User: The target is an HTH lysR-type domain-containing protein from Pedobacter quisquiliarum: MPPIKSITLNIHQLEHIIALDRFKNLSKAAEYCYVAEATLNTTIKKLEVQLGIVLFTRVQKHVYTTDAGAEIIVEAKKIVEQSEVLVATAKKIKSNLTAQAKVLADQTLV

The starting nanobody is: QVQLVETGGGLVQPGGSLRLSCTASGFTVEDFNMTWYRQAPGKQRELVAVIRKGSGLTNYTDSVRGRFTISRDNTKNMVYLQMNSLKPEDTAVYYCNVGLRDSWGQGTQVTVSS

The two are predicted to dock like this:
């Protein structure tokens, strides 16, 4: 069995595949993601190569999520949601540290 | 509990304007991509406008570009859609949404009719 290869995942790559699954349309997904269609295509193909899994197929202008793609997207949604929790946690910690610094400064002046 | 309440819809003549409001609770609008969608009778819900988390960069579907403006007020935790030069084809129920979640409010009806 080959050694585990390091895979570099980007939150934007995950958001791109979730958006394409939502909209089933490359143009609409690109509008949502604020990128050119070509950029969206490249990002998704790069992720498919890195994972070794075909996530989407196209018939004419319609985009279809593969069964494997649907499973990957379930996990991608969890990761994106957890990244949102991380940001919220960081904001709460920063707010607490600011409040603590103010308390200490007030105590020093007294 | 994440909640979104859309208001500001109504009946307006072609060429008129409306401002839709989205009141968000349970999360901070600045931390998420916030979107407006619309659904006309018998049609699929379609993307109208998006405002990006953090940066506040905006994008629009082609049919509304130059006529609609999405914005947010982080202090009030609200998202807006200013709709100008309204056309009959803009008639729909308008929904705001957070990220790419499948949770929808009741929406607000916009009717453009002479």
């Amino acid at each position: 069995m080959p050694p585990i290869k390091s895979i570099t995942l980007n939150i934007h790559q995950l958001e791109h595949i979730i958006a394409l699954d939502r909209f089933k349309n490359l143009s609409k997904a690109a509008e949502y993601c604020y990128v050119a269609e070509a950029t969206l295509n490249t990002t998704i193909k790069k992720l498919e190569v890195q994972l070794g899994i075909v996530l989407f197929t196209r018939v004419q202008k319609h985009v279809y999520t593969t069964d494997a793609g649907a499973e990957i997207i379930v996990e991608a949604k969890k990761i994106v949601e957890q990244s949102e929790v991380l940001v919220a946690t960081a904001k709460k910690i920063k707010s607490n540290l600011t409040a603590q610094a103010k308390v200490l400064a007030d105590q020093t002046l007294v | 509990q994440v909640q979104l309440v859309e208001t500001g819809g109504g009946l307006v003549q072609p060429g008129g304007s409306l401002r839709l409001s989205c009141t968000a609770s349970g999360f901070t609008v600045e931390d998420f991509n916030m979107t407006w969608y619309r659904q006309a009778p018998g049609k699929q819900r379609e993307l109208v406008a998006v405002i990006r988390k953090g940066s506040g960069l905006t994008n629009y579907t082609d049919s509304v570009r130059g006529r609609f403006t999405i914005s947010r007020d982080n202090t009030k935790n609200m998202v807006y859609l200013q709709m100008n030069s309204l056309k009959p084809e803009d008639t729909a129920v308008y929904y705001c949404n957070v990220g790419l979640r499948d949770s929808w409010g009741q929406g607000t009806q916009v009717t453009v009719s002479s």

Where do they meet?

Advisor: The structures and the effects of every replacement are computed by structure prediction, not measured. Numbering runs sequentially along each chain, with no antibody scheme.

The site is mostly helical. In CDR3, binder Leu100 rests against target Ile18, Ala19, Arg22, Phe23 and Tyr32, while binder Asp102 pairs with that arginine. CDR2 lies along target Glu31, Tyr32 and the loop residue Tyr34, and CDR1 reaches target Glu84 and Lys91. Each design is compared with the parent sequence, meaning the best one so far.

User: What happens with Asp31 to Tyr and Asn59 to Arg in the binder?

Advisor: The modelled interface deteriorates. Tyr31 touches target Ala88 and Lys91 but cannot keep the aspartate's salt bridge to the lysine. Arg59 still lies against target Glu31 and Tyr34, without the asparagine's hydrogen bond to the Glu31 backbone. Either loss could be responsible.

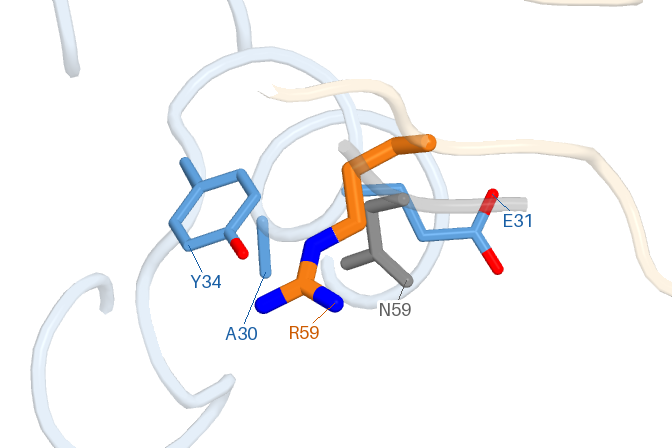
Binder Asn59 to Arg beside target Ala30, Glu31 and Tyr34, with the old side chain gray, the new one orange and target residues blue. Only one of the repeated predictions is pictured each time, with dashes for its possible hydrogen bonds; some don't hold up in repeat predictions, and the text doesn't count them.

User: And Thr35 to Ser with Leu100 to Arg?

Advisor: This is predicted to be very harmful, and no reliable pose emerges. Thr35 only grazes target Tyr32, so the likelier cause is putting a positive charge into Leu100's largely hydrophobic surroundings, beside target Arg22.

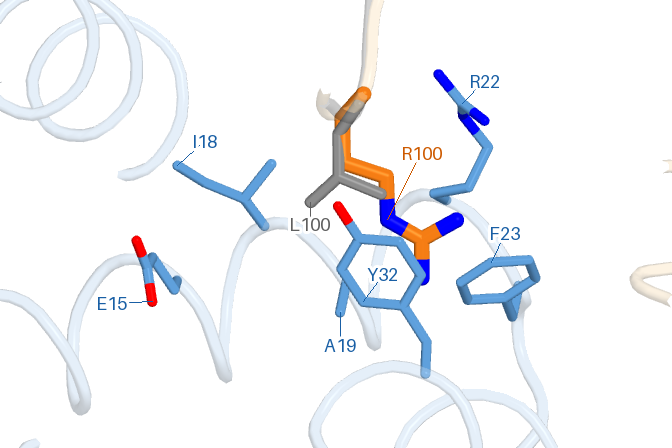
Binder Leu100 to Arg, overlaid on the parent pose, with target Ile18, Ala19, Arg22, Phe23 and Tyr32.

User: What about Phe32 to Leu and Thr58 to Ile?

Advisor: Predicted affinity is higher, and this becomes the parent sequence. The replaced positions offer little explanation: Leu32 meets target Glu84 as phenylalanine does, and position 58 still only brushes target Tyr34. Elsewhere, target Glu15 trades a salt bridge with binder Lys53 for a hydrogen bond with binder Asn33.

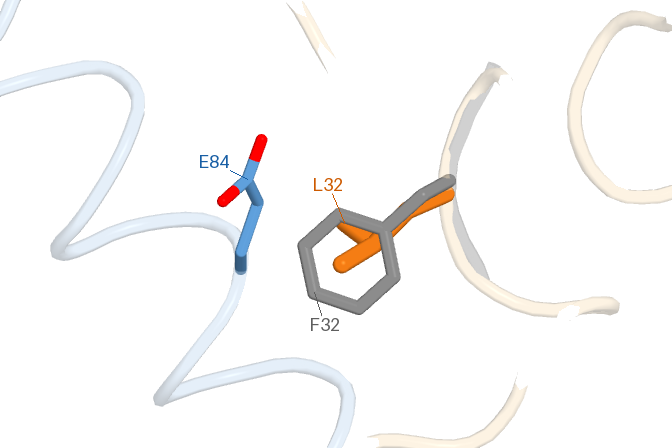
Binder Phe32 to Leu beside target Glu84.

User: How do Asn59 to Leu and Leu100 to Tyr fare?

Advisor: The modelled interface deteriorates sharply, leaving no dependable pose. Leucine cannot make Asn59's hydrogen bond to the target Glu31 backbone, and Tyr100 may bury a hydroxyl without a partner.

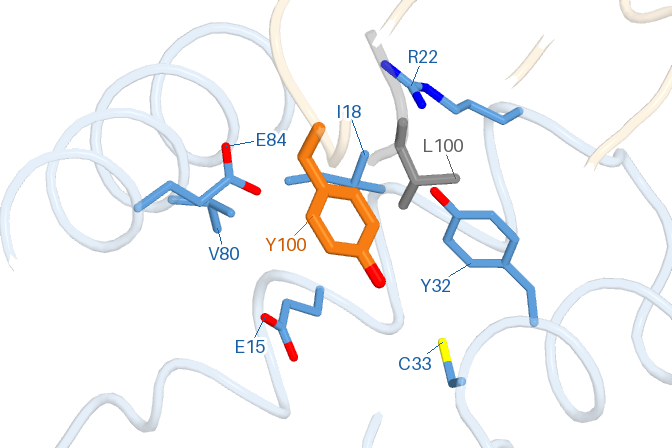
Binder Leu100 to Tyr among target Glu15, Ile18, Arg22, Tyr32 and Glu84.

User: Suppose Leu32 goes to Tyr and Leu100 to Phe?

Advisor: The pair is predicted to be beneficial, and both replacements enter the parent sequence. Binder Tyr32 stays against target Glu84, which gains a salt bridge with binder Lys53. Phe100 keeps leucine's contacts with target Ile18, Ala19, Arg22 and Tyr32, and reaches Glu15 instead of Phe23. Binder Trp104 also settles against Arg22.

A broad, nonpolar ring may fill this hollow better, though the replacements are not tested separately. They prevail despite binder Gly99 losing its hydrogen bond to target Tyr32 and binder Arg101 its salt bridge to Glu84.

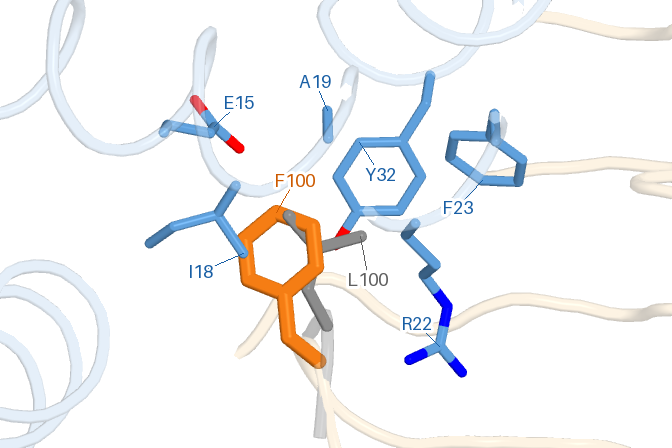
Binder Leu100 to Phe among target Glu15, Ile18, Ala19, Arg22, Phe23 and Tyr32.

User: What do Asn33 to Met and Arg52 to Met do?

Advisor: Predicted affinity is far lower, with no trustworthy pose. In the parent sequence, Asn33 hydrogen-bonds to target Glu15 and Tyr32, while Arg52 pairs with Glu15 and bonds to the target Tyr32 backbone. Methionine side chains cannot donate these bonds, which probably leaves the glutamate poorly satisfied.

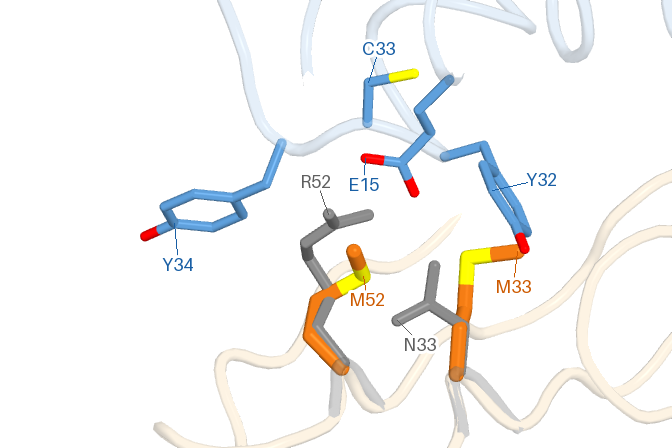
Binder Asn33 to Met and Arg52 to Met, overlaid on the parent pose, with target Glu15, Tyr32, Cys33 and Tyr34.

User: And Leu57 to Ser with Ile58 to Thr?

Advisor: These are predicted to be deleterious. Ser57 still touches target Tyr34, and position 58 remains peripheral, so the contacts say little. Serine may simply cover less of the aromatic ring than leucine does.

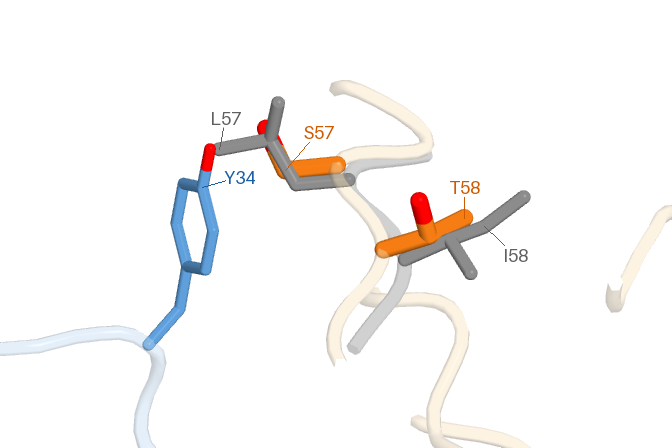
Binder Leu57 to Ser and Ile58 to Thr beside target Tyr34.

User: What if Leu57 to Ser comes with Phe100 to Leu?

Advisor: The modelled interface deteriorates. Ser57 stays on target Tyr34, but Leu100 falls short of target Glu15. Binder Thr35 loses its packing against target Tyr32 and binder Lys53 its salt bridge to target Glu84, although binder Gly99 regains its hydrogen bond. Smaller side chains at both sites may loosen the fit.

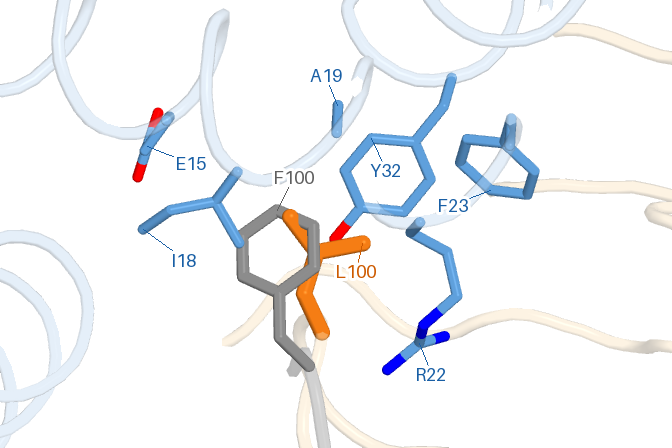
Binder Phe100 to Leu among target Glu15, Ile18, Ala19, Arg22, Phe23 and Tyr32.

User: How about Arg101 to Ser and Asp102 to Ser?

Advisor: The change is predicted to be neutral, and the parent sequence stays. Position 101 bonds to target Arg22 through its backbone, which serine can do equally well. Ser102 gives up the aspartate's salt bridges to target Arg22 and Lys77. New hydrogen bonds, from binder Asn97 to Arg22 and binder Gly99 to target Tyr32, may compensate.

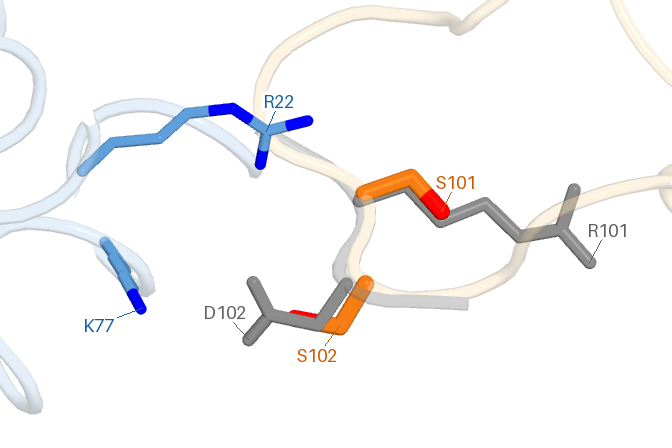
Binder Arg101 to Ser and Asp102 to Ser near target Arg22 and Lys77.

User: What comes of Asp31 to Phe and Thr35 to Ile?

Advisor: Predicted affinity drops steeply, and the pose becomes uncertain. Phenylalanine has no charge to pair with target Lys91, and isoleucine adds bulk where Thr35 already meets target Tyr32. Either could unsettle the complex.

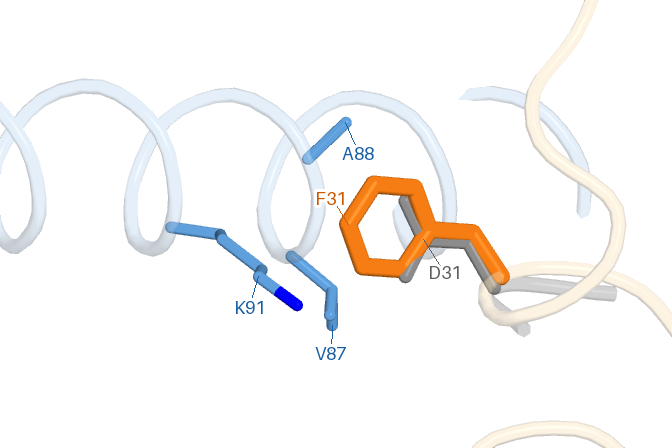
Binder Asp31 to Phe near target Val87, Ala88 and Lys91.

User: And Leu57 to Thr with Phe100 to Leu?

Advisor: The combination is predicted to be very harmful. Thr57 keeps touching target Tyr34, while Leu100 exchanges target Glu15 for Phe23. Binder Asn33 loses its bond to Glu15, binder Asn59 its packing on target Glu31, and binder Trp104 its contact with target Arg22. New salt bridges, from binder Lys53 to Glu15 and binder Arg101 to target Glu81, do not make up for this. Only position 57 differs from the Ser57 and Leu100 design, so threonine seems the poorer fit here, perhaps because it branches near the backbone.

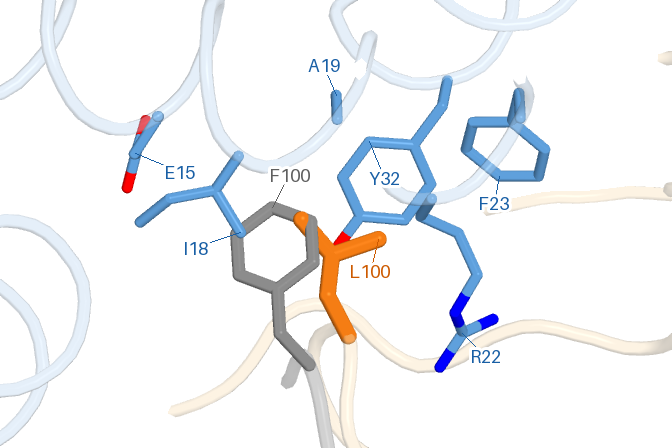
Binder Phe100 to Leu with target Glu15, Ile18, Ala19, Arg22, Phe23 and Tyr32.

User: What about binder Tyr32 to Phe and Asn33 to Trp?

Advisor: The modelled interface deteriorates severely, and no convincing pose remains. The starting nanobody accommodates Phe32 against target Glu84, so suspicion falls on Trp33, a large ring replacing the compact amide that bonds to target Glu15 and Tyr32.

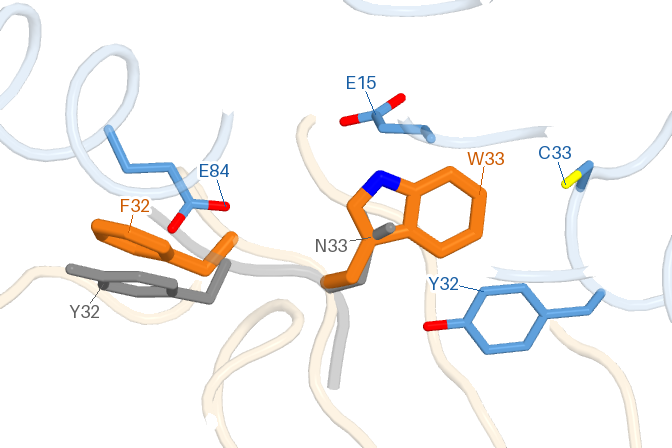
Binder Tyr32 to Phe and Asn33 to Trp near target Glu15, Tyr32, Cys33 and Glu84.

User: How do Thr35 to Trp and Phe100 to Asn turn out?

Advisor: They are predicted to be strongly deleterious. The pose shifts, with Trp35 spreading beyond target Tyr32 onto Arg22 and Phe23. Asn100 bonds to Arg22 but leaves the hydrophobic hollow for target Lys77. Binder Tyr37 and Leu47 lose their packing on target Phe23 and Tyr32 respectively, so the tryptophan seems a poor substitute for the original arrangement.

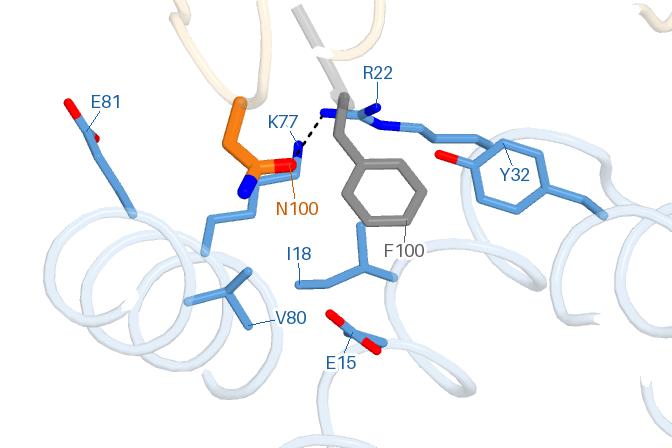
Binder Phe100 to Asn with target Glu15, Ile18, Arg22, Tyr32 and Lys77.

User: And Lys53 to Arg with Phe100 to Leu?

Advisor: Predicted affinity is lower. Arg53 keeps the charge but hardly reaches target Glu84, which pairs with binder Arg101 instead. Leu100 again misses target Glu15, and binder Thr35 comes away from target Tyr32. Every return to Leu100 does worse, which points toward phenylalanine, although each includes another replacement.

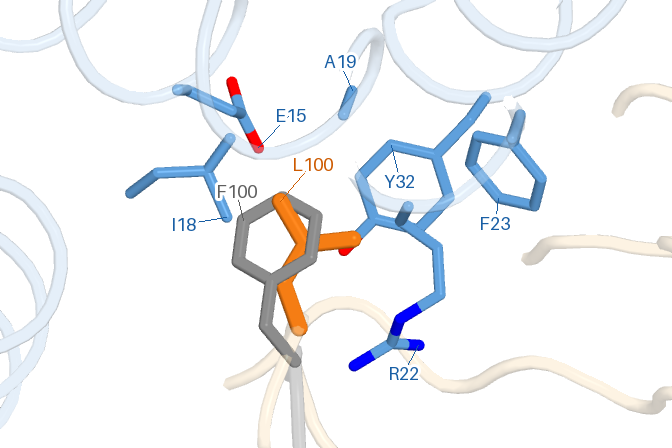
Binder Phe100 to Leu amid target Glu15, Ile18, Ala19, Arg22, Phe23 and Tyr32.

User: What is the effect of Val50 to Leu and Gly99 to Ile?

Advisor: It is predicted to be very harmful, and the model finds no reliable pose. Val50 rests against target Tyr32, and Gly99 lies just beside that ring. Isoleucine may crowd it or restrict a CDR3 bend that glycine allows, though Leu50 could also contribute.

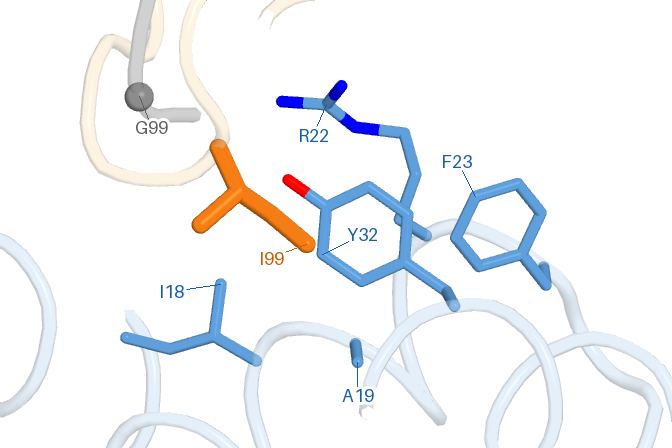
Binder Gly99 to Ile near target Ile18, Ala19, Arg22, Phe23 and Tyr32.

User: What about Val50 to Trp and Arg52 to Lys?

Advisor: The modelled interface deteriorates. Trp50 reaches further than valine, touching target Glu31, Tyr32 and Tyr34 and adding hydrogen bonds. However, Lys52 retains only the Tyr34 contact, losing arginine's bonds to target Glu15 and the Tyr32 backbone. Binder Asn33 loses its hold on both residues too. Although binder Lys53 picks up Glu15, the disrupted polar network appears to outweigh the added contacts.

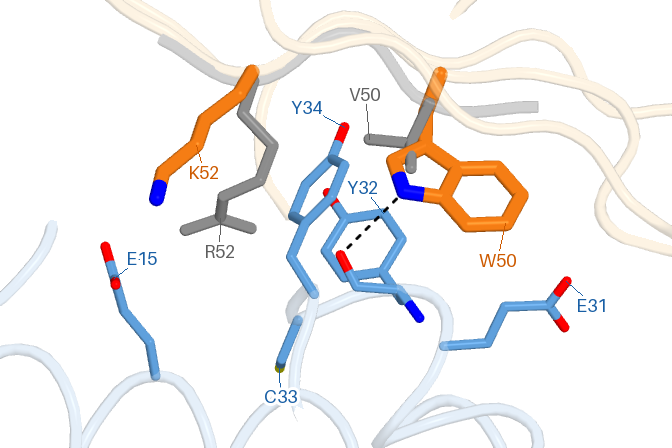
Binder Val50 to Trp and Arg52 to Lys near target Glu15, Glu31, Tyr32, Cys33 and Tyr34.

User: And Asn33 to Ile with Phe100 to Ile?

Advisor: Predicted affinity is much lower. Ile33 touches target Tyr32 but cannot make asparagine's hydrogen bonds. Ile100 keeps target Ile18 and the backbone bond to Arg22, yet moves away from Ala19 and Tyr32 toward Lys77 and Glu81. Being hydrophobic may not suffice here without the right shape.

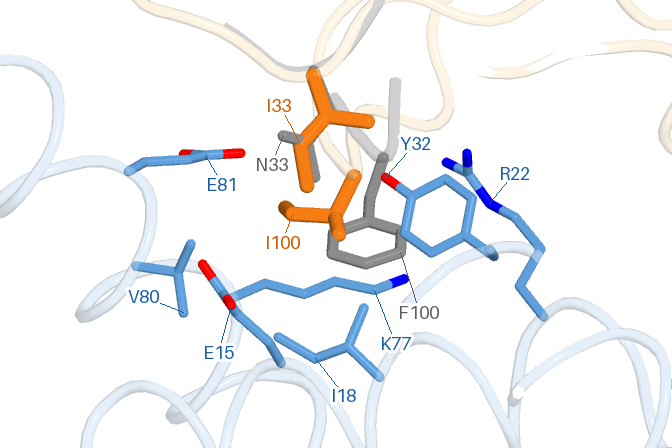
Binder Asn33 to Ile and Phe100 to Ile with target Glu15, Ile18, Arg22, Tyr32, Lys77 and Glu81.

User: What if Asn33 to Ile comes with Thr35 to Phe?

Advisor: That is predicted to be highly deleterious, with no dependable pose. The Asn33 bonds to target Glu15 and Tyr32 are again impossible, and Phe35 probably crowds the target ring that threonine rests against.

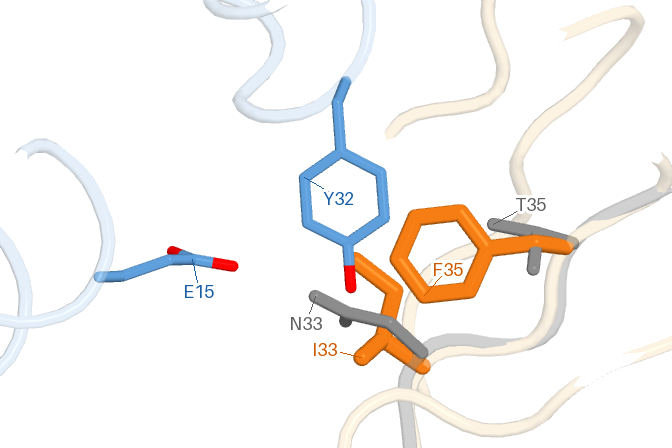
Binder Asn33 to Ile and Thr35 to Phe, overlaid on the parent pose, with target Glu15 and Tyr32.

User: How do Ile58 to Phe and Asn59 to Met fare?

Advisor: The modelled interface deteriorates greatly. Phe58 remains marginal to target Tyr34. Met59 only grazes target Glu31, losing asparagine's bond to that backbone and its packing on Tyr34. Binder Asn33 and Arg52 also let go of target Glu15, which binder Lys53 takes up. Asn59 may help hold this whole face in register.

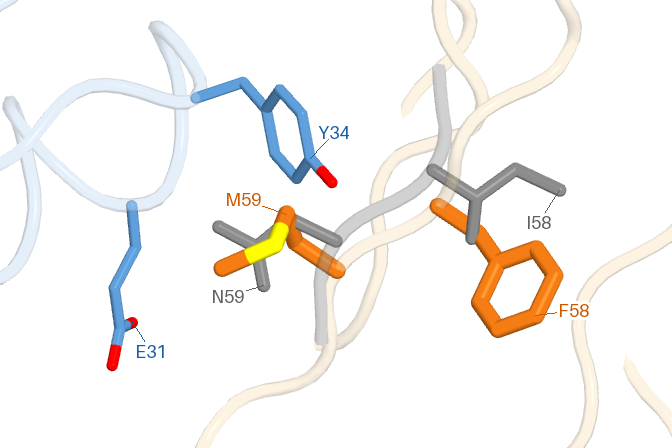
Binder Ile58 to Phe and Asn59 to Met near target Glu31 and Tyr34.

User: Which design is best overall?

Advisor: It is the parent sequence carrying Phe32 to Tyr, Thr58 to Ile and Leu100 to Phe. Its predicted interface is better than the starting one and is modelled with moderate confidence.

Its sequence is: QVQLVETGGGLVQPGGSLRLSCTASGFTVEDYNMTWYRQAPGKQRELVAVIRKGSGLINYTDSVRGRFTISRDNTKNMVYLQMNSLKPEDTAVYYCNVGFRDSWGQGTQVTVSS

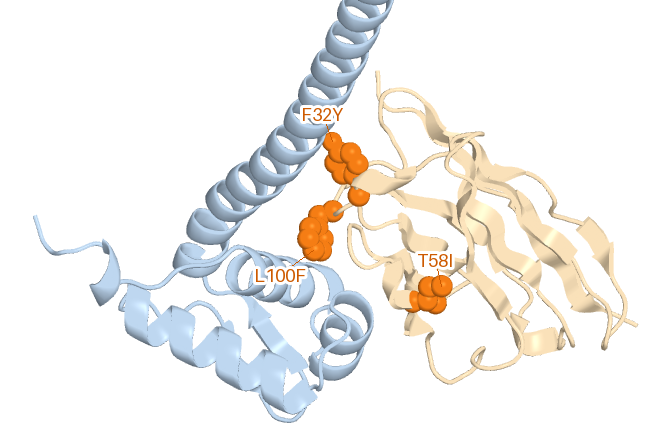
The whole complex, with the target pale blue, the binder pale orange and side chains that differ from the start as orange spheres.

User: What does this target want from a binder?

Advisor: The predictions favor a nonpolar ring at binder position 100, set among target Ile18, Ala19, Arg22 and Tyr32. Leucine is workable there, while designs with arginine, asparagine, tyrosine or isoleucine fare much worse.

They also favor keeping a polar network: binder Asn33 and Arg52 bonding to target Glu15 and Tyr32, and binder Asn59 to the target Glu31 backbone. At the edges, the best design pairs binder Asp31 with target Lys91 and binder Lys53 with target Glu84, and lays binder Leu57 on target Tyr34. The charges at binder positions 101 and 102 appear dispensable.

Avoid hydrophobic replacements for the polar network, and extra bulk at binder positions 35, 50 and 99 around target Tyr32. Because every design changes a pair of residues, these preferences for individual positions remain inferences.